# Shaping a nanobody to fit a ferritin-like diiron protein

The target is a ferritin-like diiron domain-containing protein from Gammaproteobacteria. Its binding site is a largely helical surface, bordered by the N-terminal tail and a loop, where charged and polar side chains mix with hydrophobic ones.

Target sequence: MNTTFKTLENLLHNAIDIHHRAGLLYRSLATSTTDERCHMLLDEMAGKEDQMATLIKEFAERAQPRILNTYLQYTLEENPEDVIAAAAPEGAVTITEIGELGQKLHSYQIGLMEGALREVASGEACELLQDILQLEKAEGRAFTRRADSVYGM

Starting nanobody sequence: QVQLVESGGGSVQAGGSLRLSCAASGNIFGVFVMGWFRQGPGKEREGVASISRYSGYTYYTDSVKGRFTISQDNAKNTIYLQMNSLKPEDTAMYFCAGSRRLWGDSWTPEDIDYWGRGTQVTVSS

Co-folded model of the target and the binder:
Amino acid sequence: MNTTFKTLENLLHNAIDIHHRAGLLYRSLATSTTDERCHMLLDEMAGKEDQMATLIKEFAERAQPRILNTYLQYTLEENPEDVIAAAAPEGAVTITEIGELGQKLHSYQIGLMEGALREVASGEACELLQDILQLEKAEGRAFTRRADSVYGM
Amino acid sequence: QVQLVESGGGSVQAGGSLRLSCAASGNIFGVFVMGWFRQGPGKEREGVASISRYSGYTYYTDSVKGRFTISQDNAKNTIYLQMNSLKPEDTAMYFCAGSRRLWGDSWTPEDIDYWGRGTQVTVSS
């Protein structure tokens, strides 16, 4: 059975979990690579996942309980563990594979927020989700620009 | 491929305390939620408490709120259930459980991918 988010609070806590899980994946890959460029990129990606998890946590902590209890009826089509397992490289990682991994997991995070937004008609819950979604999109654009300029991607 | 091993069960008088532990091993990175179920004599297995492994968000069934505390030590891949103010109704086999699903608003056997063998808790009046 696919996970269903019944409240905004439920969704936000799970989004935090997914960001932390992605960060752990990047750190695991960083400890197993000897390529300096790959190591640096993975460390940066792990740090950004932790930053995003912290930002979402801050949104959740500042929100009124009424907003957090906003009803959703959003069922995931794909469990995040399946996405992570499919995206994780099995051997020595290249800079290109790391970039593709980052884009896949980031697109999943954006899709999570967009799916939740389709279930919220209007109001403060919608505004909160839109703010988080814009942060997710901005982080993706910043990552792409830095990967191009620093790592020659 | 995930193995869950419980410990800390035993017999105690009503009002007493016990602390259960569950050590997880194997491919545990995909386990998002861990927690406890219990099954009393002639009863169905019921959810007791759960914890979201990465964010630490907790759930408790109503009958144990304020008396039981779930916690985790991710460095040891272990969860704990501190059980205080125990009642005869708490007598059951307690099972550690793990789920690859994200935390939903339920903690039922249908959500569980991995079960421990259980540890017996007996509370005498």

All structures and binding outcomes here come from computed models of the complex, not from measurements. Residues are numbered sequentially along each chain, without an antibody numbering scheme.

The nanobody meets the site with its three binding loops, CDR1, CDR2 and CDR3. Each candidate is made by editing the working design, meaning the best nanobody so far.

## 1. Phe29 to Arg

Compared with the starting design, the binder carrying Phe29 to Arg shows a loss of predicted affinity. In CDR1, Phe29 hydrogen-bonds through its backbone to target Arg21, whereas the candidate has no reliable modelled position. Arginine offers the same backbone, so that contact does not explain the loss. Phe29 stays.

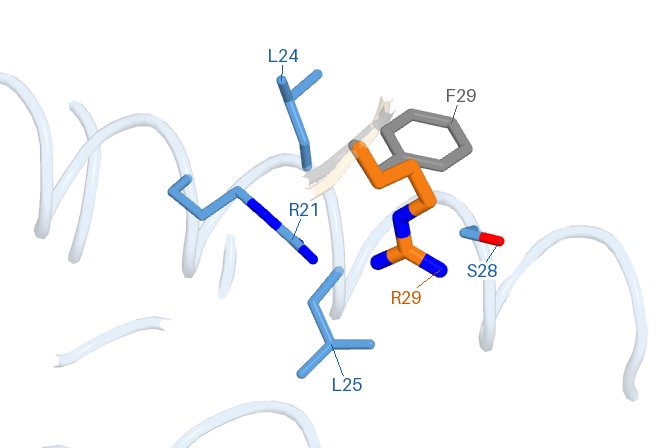
Phe29 to Arg near target Arg21 and Leu24, with the old side chain gray, the new one orange and target residues blue. Only one of the repeated predictions is pictured each time, with dashes for its possible hydrogen bonds; the discussion ignores those that don't recur across predictions.

## 2. Phe32 to His

Phe32 to His is predicted to weaken binding greatly. This CDR1 phenylalanine rests against target Arg21, Pro80 and Glu81, and with histidine the complex becomes uncertain. In the present surroundings, a smaller, more polar ring may not make up for the lost packing. The working design is unchanged.

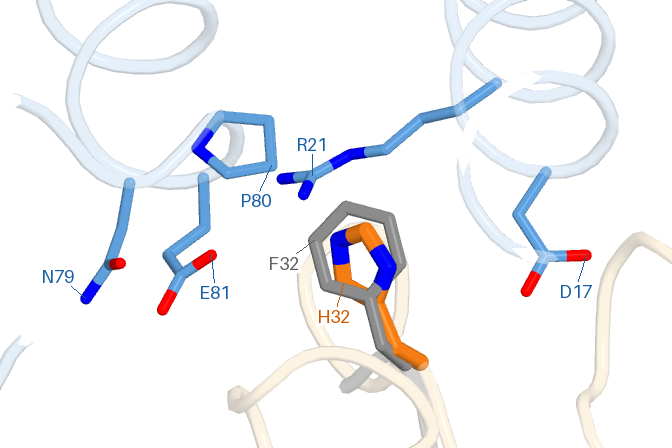
Phe32 to His beside target Arg21, Pro80 and Glu81.

## 3. Phe29 to Gln, Gly30 to Ala, Phe32 to Ile

Against the working design, these CDR1 edits give much weaker predicted binding. They remove two aromatic rings, including the one against target Arg21, Pro80 and Glu81, and enlarge Gly30, which only grazes the target. No dependable arrangement emerges, and the edits' effects cannot be separated. None is kept.

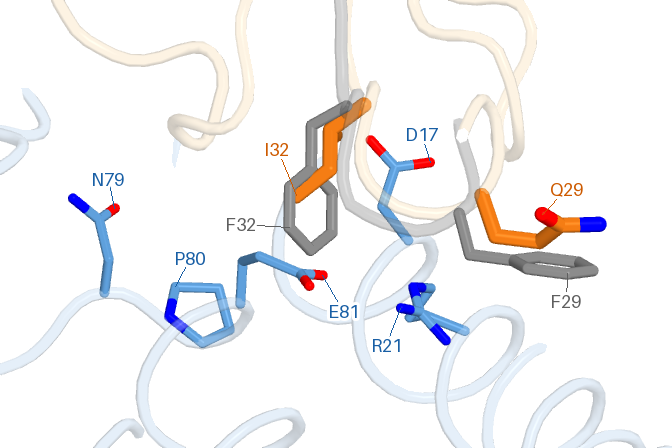
Phe32 to Ile and Phe29 to Gln with target Arg21, Pro80 and Glu81.

## 4. Ser52 to Leu

Ser52 to Leu makes predicted binding much stronger. In CDR2, serine scarcely reaches target Asp17, while leucine lies against both His13 and Asp17. Its neighbours also engage target Asp17 further, Tyr54 through a backbone hydrogen bond and Ser55 through packing.

Even polar residues offer ring faces and methylene groups for a nonpolar side chain to cover, and leucine probably fills a gap over these, helping to seat the loop. This candidate becomes the working design.

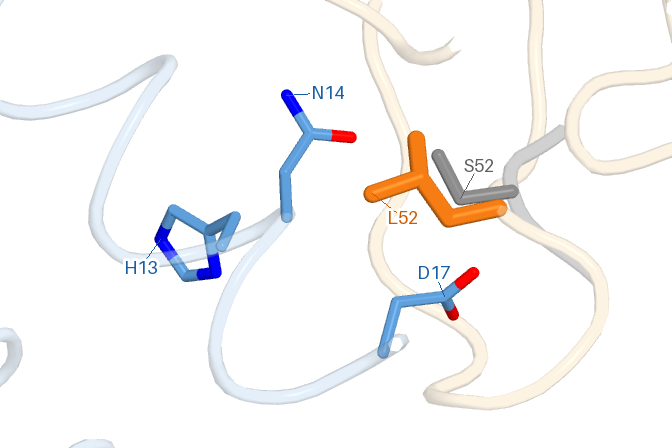
Ser52 to Leu beside target His13, Asn14 and Asp17.

## 5. Phe32 to His, Trp103 to Leu, Asp105 to Leu

Relative to the working design, the binder carrying these edits shows a gain in predicted affinity. Where Phe32 covers target Pro80 and Glu81, His32 packs against Arg21 and Glu81 and hydrogen-bonds to Asp17 and Glu81, which a phenyl ring cannot do.

In CDR3, Leu103 gives up tryptophan's packing against target Asn10 and His13, but its backbone bonds to Asn10 as well as Asn14. Leu105 lies against target Lys6 and Asn10, where aspartate makes little contact. Elsewhere, binder Arg100 gains a salt bridge to target Glu81, while binder Ser55 loses its hydrogen bonds to target Asp17.

His32 alone fares poorly in candidate 2, so its effect seems to depend on Leu52 or the CDR3 edits, or to be outweighed by the latter. All three edits are carried forward.

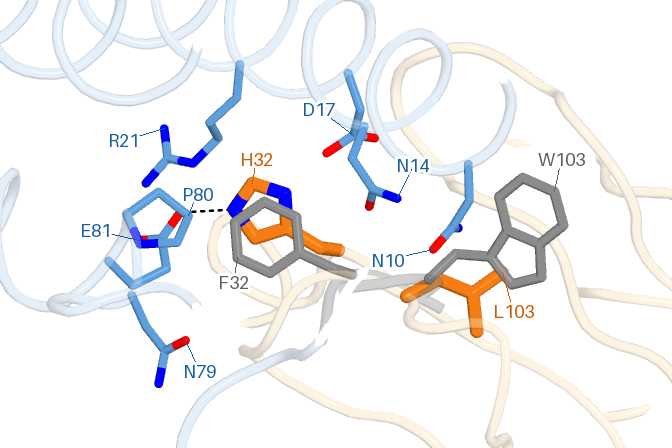
Phe32 to His and Trp103 to Leu with target Asn10, Asn14, Asp17 and Glu81.

## 6. Leu52 to Val, Tyr54 to Lys, Glu110 to Arg

These edits greatly weaken predicted binding. In CDR2, Tyr54 spans target Asp17, His20, Arg21 and Leu24. Lysine lacks its flat ring and could bring positive charge near Arg21, while valine shortens the reach of position 52. Glu110 in CDR3 hardly meets the target. The candidate cannot be placed reliably, so these explanations are tentative, and it is set aside.

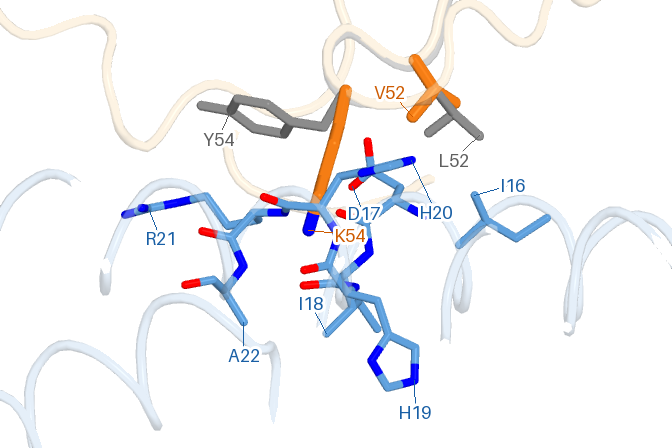
Tyr54 to Lys and Leu52 to Val with target Asp17, His20 and Arg21.

## 7. Phe29 to Tyr, Arg101 to Ser, Leu103 to Glu

Set against the working design, this combination is predicted to bind far more weakly. Before the edits, Phe29 touches target Leu24, Arg101 in CDR3 touches target Asn79, and the Leu103 backbone bonds to target Asn10 and Asn14. Afterwards the binding geometry is unresolved. The added hydroxyl, the shortened side chain or the new negative charge could each contribute. None is retained.

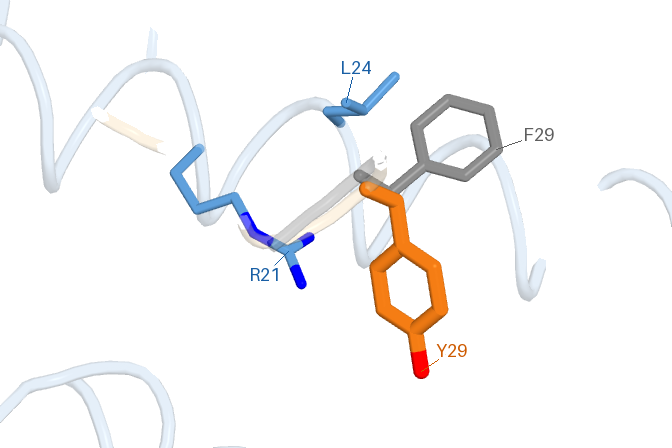
Phe29 to Tyr beside target Arg21 and Leu24.

## 8. Arg53 to Pro, Leu102 to Trp, Leu103 to Thr

These edits make computed binding much weaker. Leu102 in CDR3 nestles among target Thr3, Phe5, Asn14, Ile18 and Pro80, where tryptophan may be too large. Arg53 makes little contact, but proline there could distort CDR2. No trustworthy complex is available to distinguish these causes, and the working design stands.

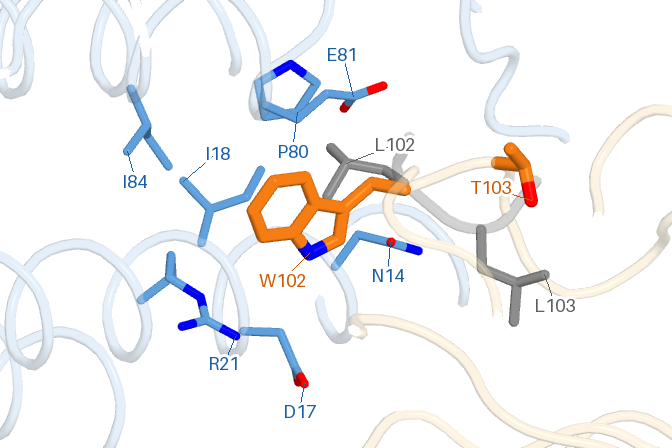
Leu102 to Trp and Leu103 to Thr with target Asn14, Ile18 and Pro80.

## 9. Tyr57 to Phe, Leu102 to Pro, Leu103 to His

Compared with the working design, the binder with these edits gains predicted affinity. Pro102 keeps most of leucine's contacts, including the backbone bond to target Thr3, and exchanges Ile18 for Leu76. Its compact ring may suit this hollow while stiffening CDR3.

His103 preserves the backbone bonds to target Asn10 and Asn14. In CDR2, Phe57 covers target His13 and Ile16 as tyrosine does, suggesting that the hydroxyl is dispensable, and Ser55 regains its hydrogen bonds to target Asp17. No single edit can be credited, and all three enter the working design.

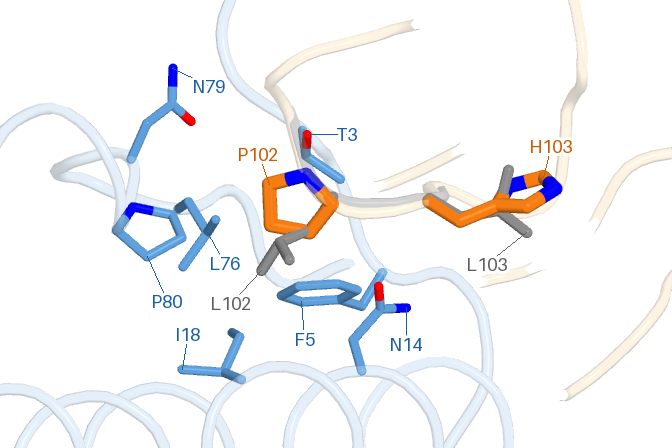
Leu102 to Pro and Leu103 to His with target Thr3, Phe5, Asn14, Leu76 and Pro80.

## 10. Ser55 to His, Phe57 to Tyr, Arg101 to Met

Together these edits are predicted to weaken binding sharply. Ser55 in CDR2 hydrogen-bonds to target Asp17, and Arg101 to the backbone of target Met1. Histidine may crowd the first contact, and methionine's side chain cannot donate the second bond. Tyr57, present in earlier working designs, is a less likely cause. The candidate's placement is uncertain, and it is dropped.

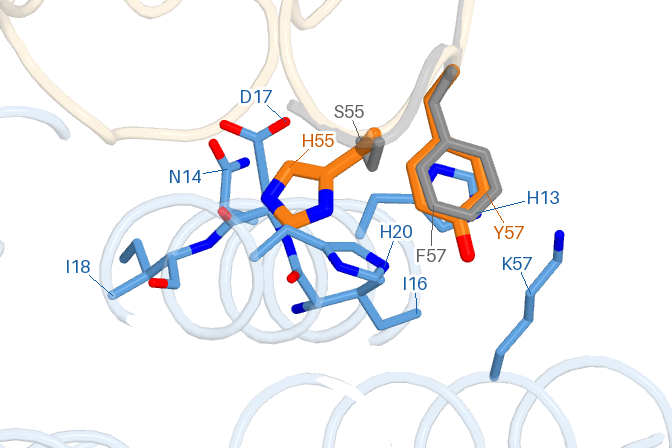
Ser55 to His and Phe57 to Tyr with target His13, Ile16 and Asp17.

## 11. Arg53 to Tyr, Ser55 to Phe, Gly104 to Ala

Versus the working design, this candidate's predicted binding is far weaker. Arg53 in CDR2 and Gly104 in CDR3 only brush the target, while Ser55 fits against target Ile16 and Asp17. Phenylalanine removes its hydroxyl and adds bulk, and no convincing complex results. This again suggests that position 55 needs a small polar residue, although neither candidate isolates it. The edits are discarded.

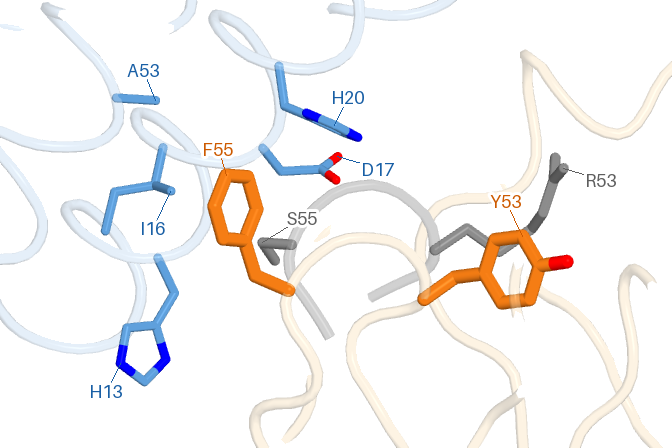
Ser55 to Phe and Arg53 to Tyr with target Ile16, Asp17 and His20.

## 12. Tyr54 to Asp

Tyr54 to Asp makes predicted binding much weaker. The tyrosine covers target Asp17, His20, Arg21 and Leu24, whereas the edited binder finds no well-defined position. Aspartate probably both forfeits that packing and repels target Asp17. This single edit ties the loss directly to position 54, and tyrosine stays.

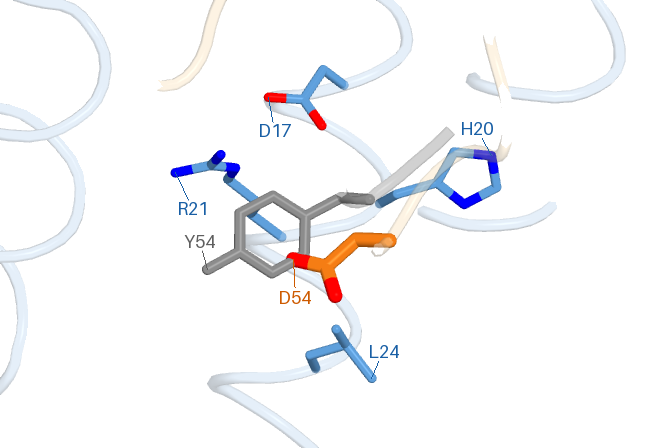
Tyr54 to Asp beside target Asp17, His20, Arg21 and Leu24.

## 13. Phe29 to Gln, Leu52 to Ser, Tyr54 to Ala

Relative to the working design, the binder carrying these edits shows a large loss of predicted affinity. The three original side chains cover the target helix from His13 to Leu24. Their smaller or more polar replacements probably leave much of it bare, though the model is too uncertain to show this. None is adopted.

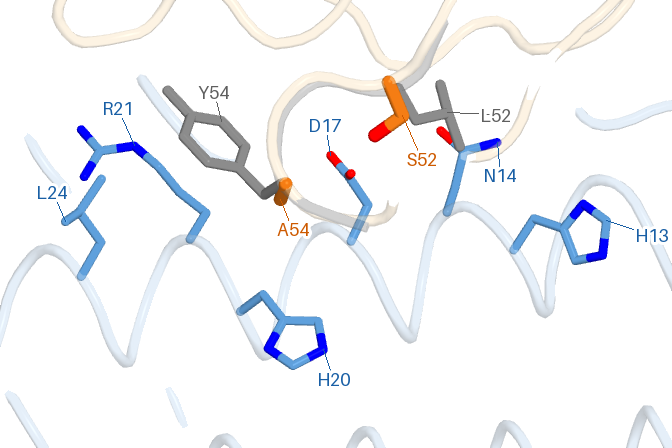
Tyr54 to Ala and Leu52 to Ser with target His13, Asp17, Arg21 and Leu24.

## 14. Leu52 to Ser, Tyr54 to Ala, Leu105 to Asp

This set greatly weakens computed binding. It trims the same two CDR2 side chains and replaces the leucine against target Asn10, leaving no credible docking arrangement. Keeping Phe29 is evidently not enough to offset these changes. The working design remains as it is.

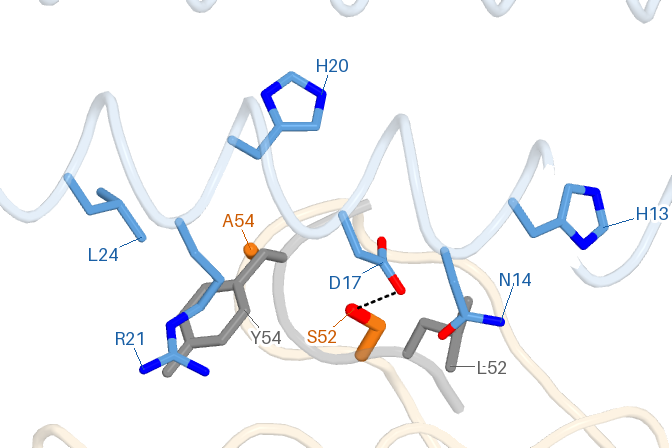
Tyr54 to Ala and Leu52 to Ser with target Asn14, Asp17 and His20.

## 15. Leu52 to Trp

Against the working design, Leu52 to Trp gives far weaker predicted binding. Leucine fits over target His13, Asn14 and Asp17, while the tryptophan variant cannot be positioned with confidence. Since leucine also outperforms serine, the space seems to suit a medium-sized side chain. Leu52 is kept.

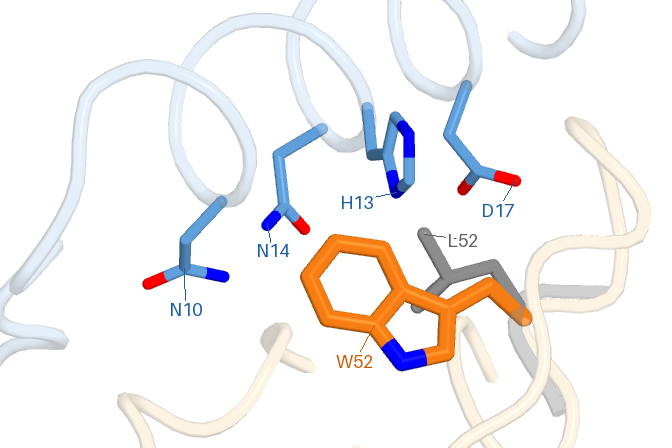
Leu52 to Trp beside target His13, Asn14 and Asp17.

## 16. Phe57 to Trp

Phe57 to Trp makes modelled binding much weaker. Phenylalanine and tyrosine both rest on target His13 and Ile16, but tryptophan leaves the interface in doubt. Its fused rings may be too wide for a surface that accepts one ring. Phe57 is kept.

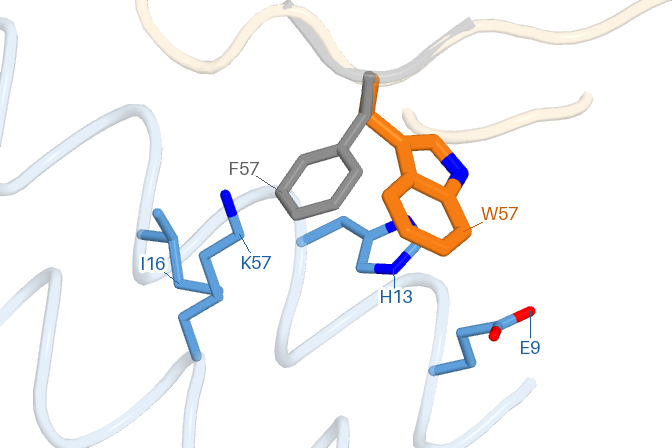
Phe57 to Trp beside target Glu9, His13 and Ile16.

## What this target wants from a binder

The best design is candidate 9, predicted to bind far more strongly than the start, with a confidently modelled interface. It carries Phe32 to His, Ser52 to Leu, Tyr57 to Phe, Leu102 to Pro, Trp103 to His and Asp105 to Leu.

Final sequence: QVQLVESGGGSVQAGGSLRLSCAASGNIFGVHVMGWFRQGPGKEREGVASILRYSGFTYYTDSVKGRFTISQDNAKNTIYLQMNSLKPEDTAMYFCAGSRRPHGLSWTPEDIDYWGRGTQVTVSS

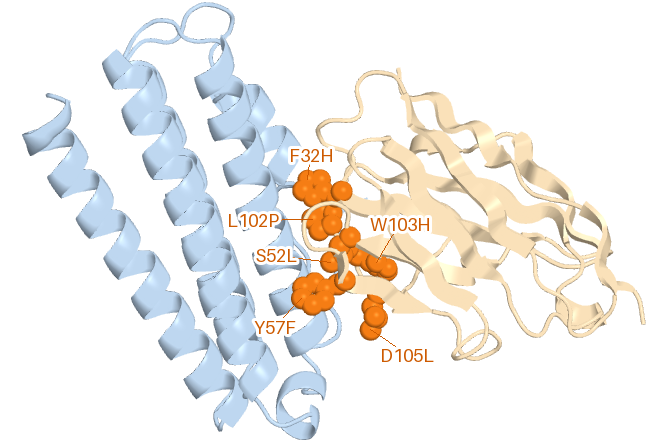
The final complex, with the target pale blue, the binder pale orange and side chains that differ from the start as orange spheres.

The predictions favor a CDR2 closely fitted to the helix around target Asp17: a medium aliphatic residue at binder position 52, tyrosine at 54, probably a small hydrogen-bonding residue at 55, and a single aromatic ring at 57. In CDR1 they favor keeping Phe29 and accept His32 beside target Glu81, though only in company with other edits.

In CDR3, where the evidence comes from combined edits, they favor Arg101 near the target's N-terminus, a compact nonpolar residue at 102 and leucine at 105. Position 103 bonds to target Asn10 and Asn14 through its backbone and accepts more than one side chain.

The models argue against introducing charge at binder positions 29 or 54, shrinking 52 or 54, and adding bulk where the fit already appears close, most clearly at 52 and 57 and probably also at 55 and 102.